# Side-chain changes in a minibinder directed at a Pirellulaceae phosphatase

The starting design was a helical minibinder of 67 residues that rested its first two helices against the catalytic domain of a dual specificity phosphatase from Pirellulaceae. All structures and binding effects described here were computed, and none was measured.

Target sequence: MTQDLFVGRFASRERLDELRSLNVTDILNVSDTASQLTTDDGPFRSVTWIDIEDRTLIPTDIAINAIDTIHQSLTDDGGRVYVHCMAGWNRSPTILWLYLIACGLDLDDAARFICANAFDAVPGHSLLVDSNLIATVQSHGRDNYLPHQRPTAIAAP

Starting design: MSEEMKKKMERFVKMIDTYGDDAEYAVSFVKYRKLSKGDIKELIEKVKSTVKNGGENIVEALEELLQ

This is the structural model for those sequences.
């Protein structure tokens, strides 16, 4: 993970102290289960829930909304974003993978970055993404994300 | 094998409990973590010894990587 990007399992109430210790400012929940934490629970600037069904193709508008949320969180001053699903295996690594692809990384390089820093992650499973989504995300990032605002590495909490 | 690799294999087997006999998941896990052929053989044995029914697609796919 970069200093500012984290991926992992569900941000449950029991993990509040852990997330605080990582100085997480923004939480993006891409699971099918509503977030337990709110901005009242810590120094979180935002807690966003974008419901993504496991093992199902991610609708394009949902994927774009999710990666734009990550990008906004990182570009706001001092942003440190935790992207999560339930187990941290597929949905959240895939959303983060799509974000890195939008930032211009090659598909394999993005997967290697995530997998090197998040032991359990398997991003980009064909149940979640297809070639049309990948191409759309690449074009979206090329048109909308400035080169100097892009992350270089990923760490898991 | 290293302590780190043992942990990786234990977590991999737990993922099979959730997603079942998913060969794509298994191949990607191996590919992006650059597991050695020896590690892949140990992973195959772990799957066979831990998963009662199923895992045949995972085993077959991992065995193809040993070619």

The binder's first helix lay across target residues Phe119, Asp120 and Trp89, with its Tyr19 hydrogen-bonded to the target's Asp54 and Asn90. Asp22, in the binder's connecting loop, met the target's Arg55 and His125. The second helix ran from the target loop bearing Val122, His125 and Ser126 to the target helix bearing Asp108, Arg112 and Cys115. Each variant was compared with the parent sequence, meaning the best design at that point.

## 1. D22T

Applied to the parent sequence, D22T was predicted to disfavor binding. Asp22 had formed a salt bridge with the target's Arg55 and a hydrogen bond with its His125. The variant could not be placed reliably on the target. Threonine probably gave up the charge pairing while offering too little surface in return, and the change was discarded.

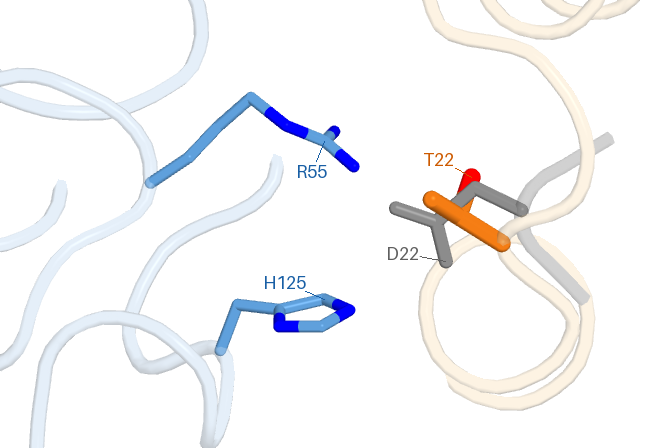
D22T beside Arg55 and His125, with the old side chain in gray, the new one in orange and target residues in blue. The close-ups each come from a single predicted structure, whose polar contacts are dashed; the text counts only contacts that most of the models share.

## 2. K8W, R11H, E24V and Y32W

After K8W, R11H, E24V and Y32W, the binder was expected to bind far more loosely, and the set was dropped. Lys8 and Arg11 had leaned on target Phe119, Arg11 also pairing with target Asp120, while Glu24 and Tyr32 had hydrogen-bonded to target Ser126 and Asp108, respectively. No dependable pose emerged. Several polar interactions were at stake together, so no single change could be blamed.

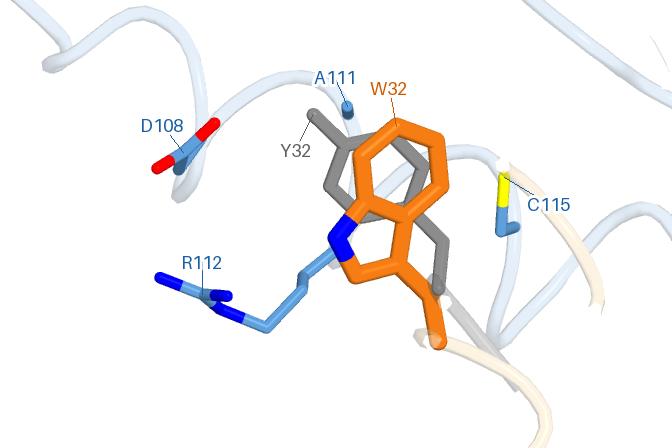
Y32W, laid onto the earlier design's pose, with target residues Asp108, Ala111, Arg112 and Cys115.

## 3. D22E and Y32A

The combination of D22E and Y32A was computed to be highly unfavorable. The variant had no well-defined position and was set aside. Glutamate kept the charge that had paired with target Arg55 but extended its reach, while alanine removed the ring that had covered target Ala111, Arg112 and Cys115. Either could have contributed.

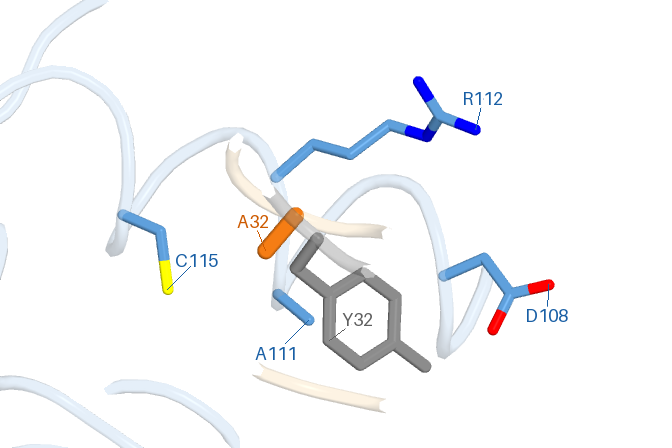
Y32A with target residues Asp108, Ala111, Arg112 and Cys115.

## 4. E24D and R33L

When E24D and R33L were applied, contact with the target was predicted to weaken greatly, and neither was kept. Glu24 had reached both side chain and backbone of target Ser126, and Arg33 had hydrogen-bonded to the backbone of target Ala118, Phe119 and Ala121. Aspartate is shorter, and a leucine side chain cannot donate hydrogen bonds, but the uncertain pose left these explanations unresolved.

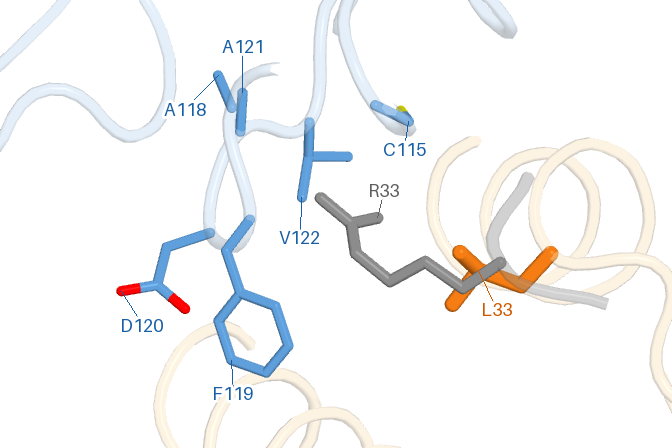
R33L with target Cys115 and the stretch from Ala118 to Val122.

## 5. Y19N and R33Y

The variant carrying Y19N and R33Y was expected to bind far less tightly than the parent sequence, which was retained. Besides its hydrogen bonds, Tyr19 had laid its ring against target Arg55 and Trp89. The model found no convincing placement. Asparagine plausibly fell short of these partners, and tyrosine could hardly reproduce the several backbone bonds of Arg33.

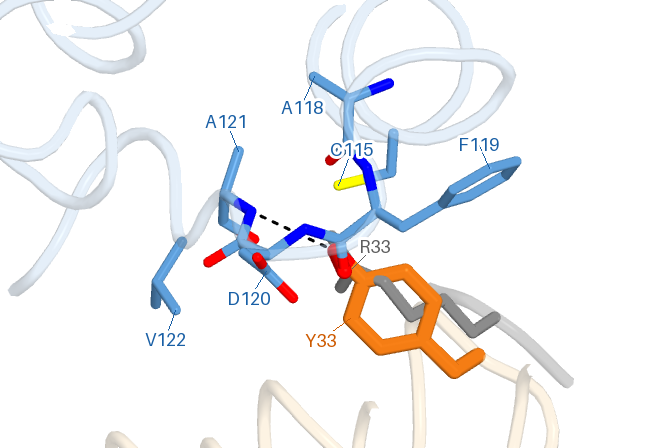
R33Y with target Cys115 and the stretch from Ala118 to Val122.

## 6. Y25G

Applied to the parent sequence, Y25G was roughly neutral for predicted binding and was not adopted. Tyr25 had contacted target Asn90 and Val122 and bonded to the backbone of target Asp120, whereas glycine only grazed the target. Binder Thr18 and Tyr19 also lost contacts, although binder Phe12 gained one with target Trp89. The contacts did not readily explain this tolerance.

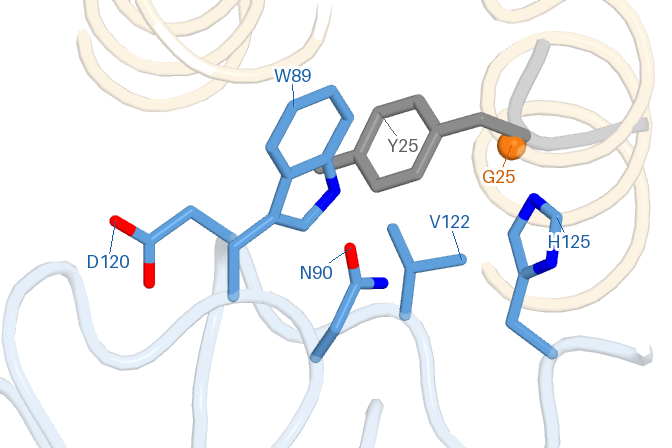
Y25G with target residues Trp89, Asn90, Asp120, Val122 and His125.

## 7. R33K

After R33K, the binder was predicted to bind more loosely, so arginine stayed. Lysine preserved the positive charge, yet the pose became unreliable. This suggested that charge was insufficient here, and that the branched guanidinium group was needed to reach several backbone carbonyls of the target loop at once.

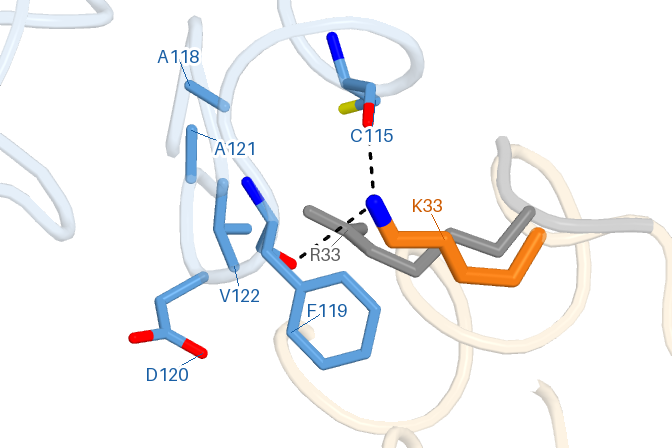
R33K with target Cys115 and the stretch from Ala118 to Val122.

## 8. S28L and G55P

Together, S28L and G55P were computed to be favorable, and the variant became the parent sequence. Ser28 had scarcely reached target Val122, whereas leucine settled against both Val122 and His125, plausibly filling a gap with nonpolar surface. Binder position 55 had no lasting target contact before or after, but this variant alone could not apportion the credit. Binder Lys34 also came close to the like-charged Arg112 of the target.

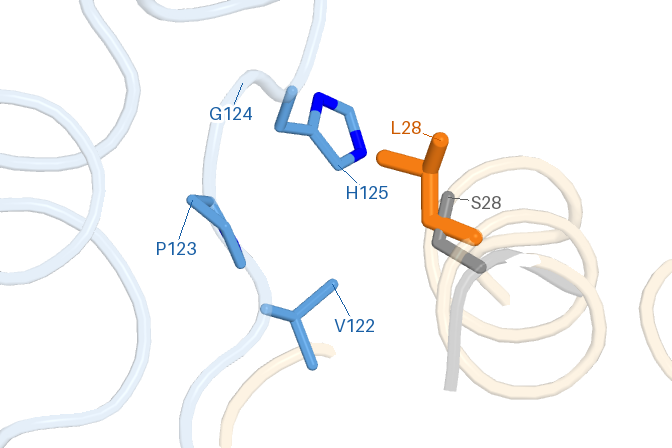
S28L with target residues Val122, Pro123, Gly124 and His125.

## 9. T18E, D21N, K34D and V51I

When T18E, D21N, K34D and V51I were applied, contact with the target was predicted to strengthen, and all four were carried forward. Asp34 replaced the likely repulsion from target Arg112 with a salt bridge, and binder Lys31 gained a backbone hydrogen bond to that arginine. Position 18 lost its contact with target Trp89, binder Tyr19 lost its bond to target Asn90, and positions 21 and 51 stayed clear of the interface. The charge reversal was the most evident explanation, but it was not isolated.

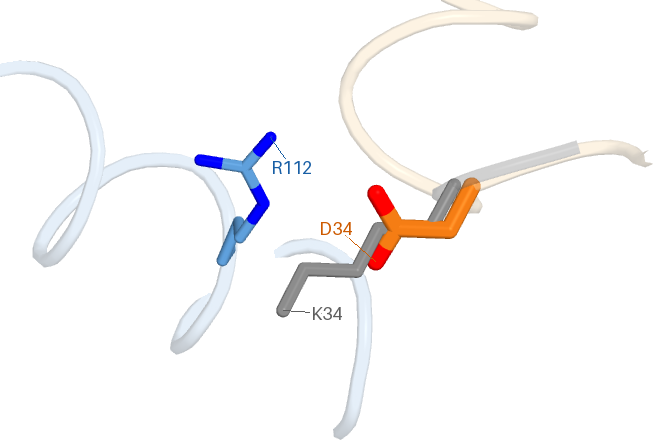
K34D with target Arg112.

## 10. E10K

The E10K variant was expected to bind less tightly than the parent sequence and was abandoned. Neither residue maintained contact with the target, so the interface offered no explanation. Altered overall charge or helix stability remained possibilities.

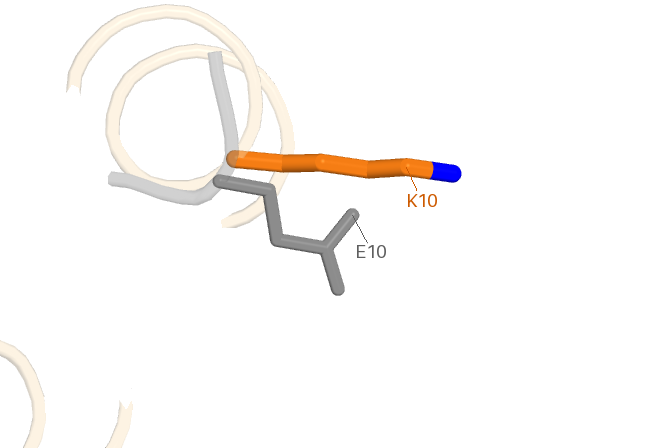
E10K, with no target residue close enough to be drawn.

## 11. L28S

Applied to the parent sequence, L28S was predicted to disfavor binding, and leucine was retained. The restored serine lost contact with target His125 and only brushed target Val122. Because Pro55 remained in the binder, this reversion showed that Leu28 made its own contribution in the model, probably through nonpolar packing.

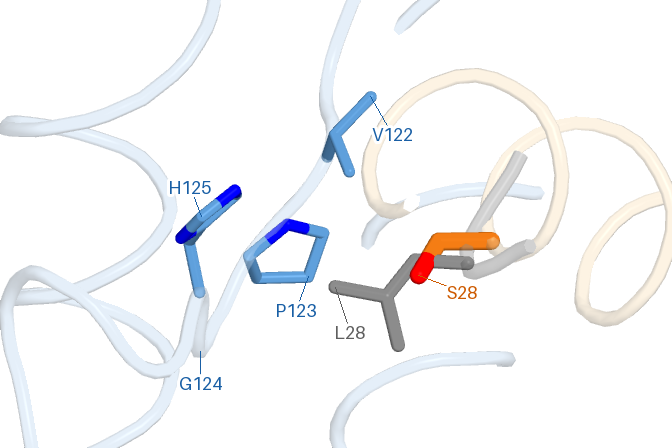
L28S with target residues Val122, Pro123, Gly124 and His125.

## 12. F12W

After F12W, the binder was expected to bind about as before, and the parent sequence stood. Phe12 had touched target Trp89, whereas tryptophan hydrogen-bonded to the backbone of target Phe119. Among other shifts, binder Tyr19 replaced Tyr25 as the partner of target Asn90, and binder Lys31 lost its salt bridge with target Asp108. Gains and losses apparently balanced.

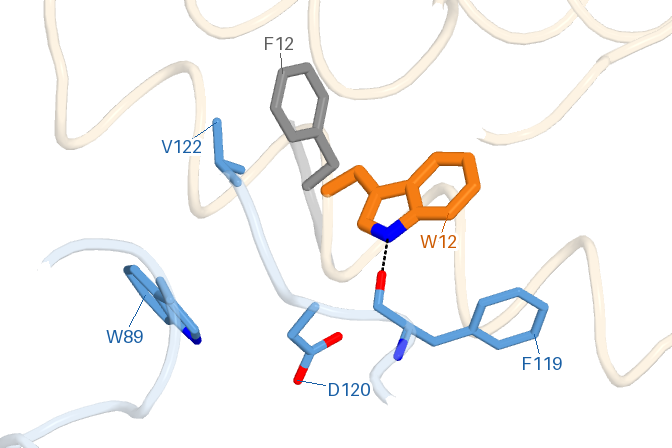
F12W with target residues Trp89, Phe119, Asp120 and Val122.

## 13. D22F

D22F was computed to be favorable and entered the parent sequence. By this stage, Asp22 retained only its hydrogen bond to target His125. Phenylalanine instead lay against target Arg55 and Leu127, and binder Phe12 gained contact with target Val122. An aromatic face suits both arginine and leucine, and it probably supplied the broad surface that threonine had lacked.

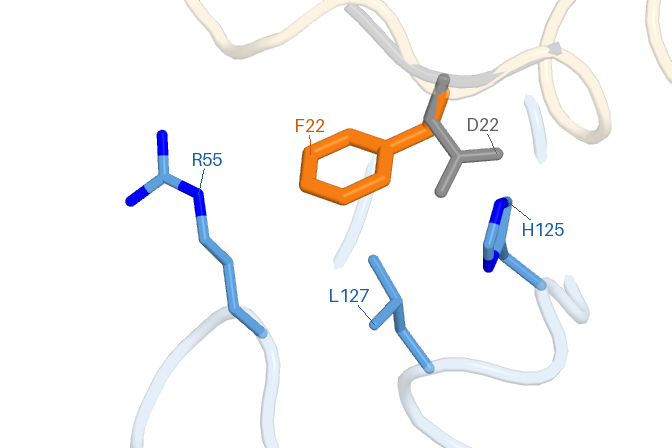
D22F with target residues Arg55, His125 and Leu127.

## 14. K8Q

When K8Q was applied, contact with the target was predicted to strengthen, and the change was kept. Both lysine and glutamine rested against target Phe119, so the contacts did not account for the gain. Removing a positive charge near binder Lys7 and Arg11 may have helped.

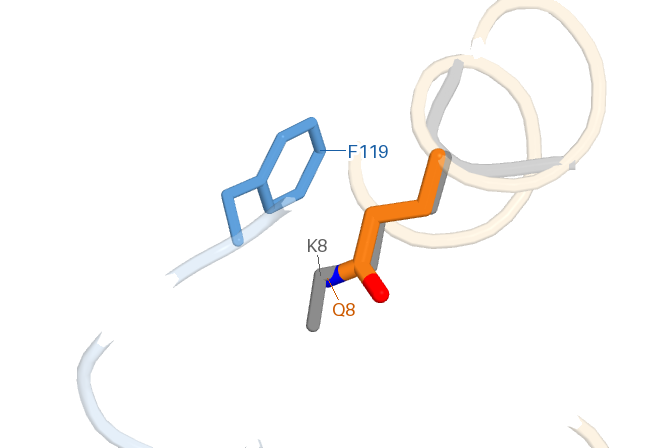
K8Q with target Phe119.

## 15. K31Y and R33M

The variant with K31Y and R33M was expected to bind far less tightly than the parent sequence and was discarded. Lys31 had paired with target Asp108, and Arg33 had bonded to the backbone of target Phe119 and Ala121. No trustworthy pose remained. The loss of the guanidinium group fitted the earlier results at position 33, though the missing salt bridge may also have mattered.

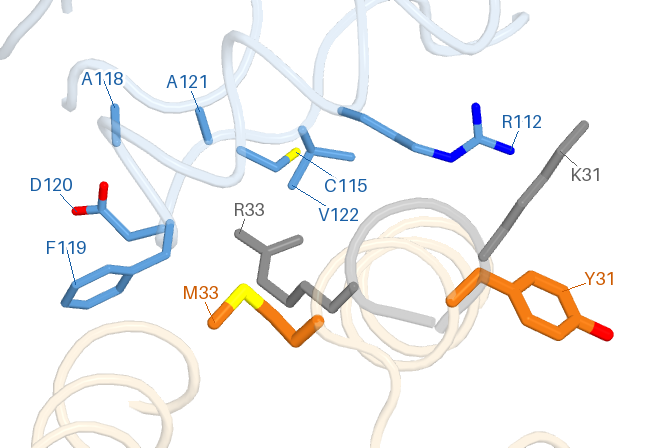
R33M and K31Y with target Arg112, Cys115 and the stretch from Ala118 to Val122.

## 16. L28P

Applied to the parent sequence, L28P was predicted to disfavor binding strongly, and it was rejected. Proline still touched target Val122 but no longer reached His125. Binder Tyr19 also lost its hold on target Arg55, and binder Phe12 its contact with Val122. Proline lacks a backbone amide hydrogen and may have distorted the second helix, which would explain a larger penalty than that of serine.

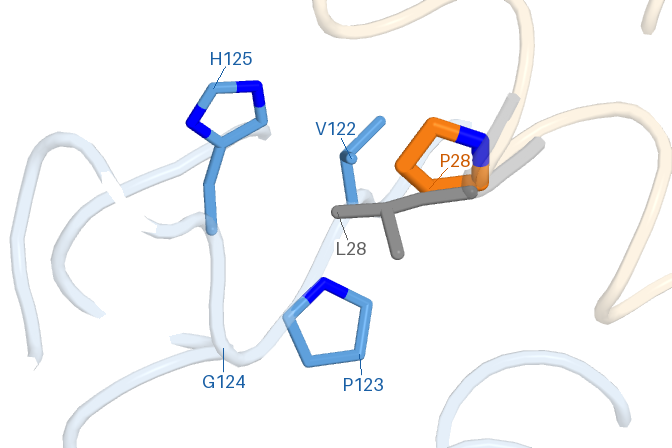
L28P with target residues Val122, Pro123, Gly124 and His125.

## 17. F29L

After F29L, the binder was expected to bind far more loosely, so phenylalanine stayed. Leucine actually made fuller contact with target Val122 than Phe29 had, so local contact did not explain the result. Contacts along the first helix were rearranged, with Glu4, Phe12 and Tyr19 losing target Phe119, Val122 and Trp89, respectively, while others formed. The ring may have helped to hold the binder's helices in position.

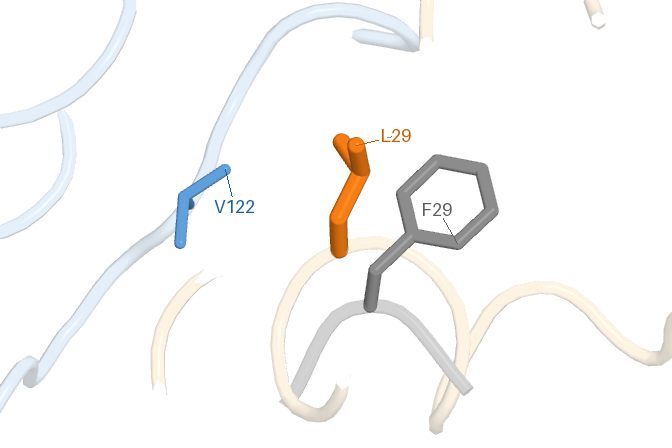
F29L with target Val122.

## The final design and the preferences of the target

The best design was variant 14, which combined K8Q, T18E, D21N, D22F, S28L, K34D, V51I and G55P. Its interface was modelled with confidence, and it was predicted to bind far better than the starting design.

Final design: MSEEMKKQMERFVKMIDEYGNFAEYAVLFVKYRDLSKGDIKELIEKVKSTIKNGPENIVEALEELLQ

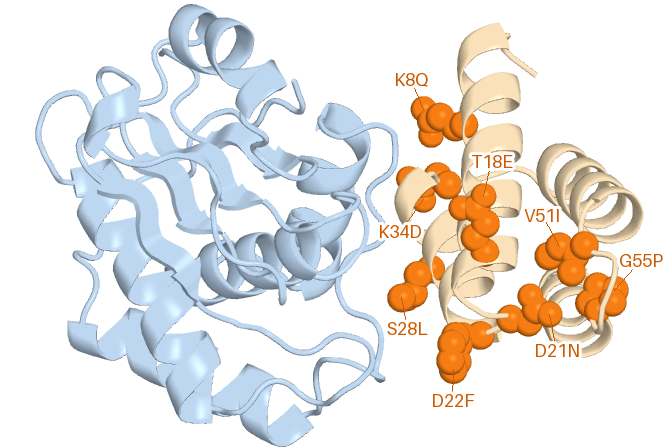
The whole final complex, with the target in pale blue, the binder in pale orange and the side chains that differ from the start as orange spheres.

The predictions favored a binder with arginine at position 33 to engage the target backbone around Phe119 and Ala121, leucine at 28 to cover target Val122 and His125, and phenylalanine at 22 against target Arg55 and Leu127. They also favored phenylalanine at 29 and glutamine at 8, for less evident reasons. An acidic residue at 34, facing target Arg112, was supported only as part of a group.

Binder Arg11, Tyr19, Glu24, Lys31 and Tyr32 supplied salt bridges and hydrogen bonds across the site. They were replaced only in combinations, all strongly disfavored, so keeping them appeared prudent although their individual importance was unresolved. Glycine at 25 and tryptophan at 12 were tolerated without benefit. The predictions argued against even a conservative replacement of Arg33, and against serine or proline at 28, threonine at 22, leucine at 29 and lysine at 10.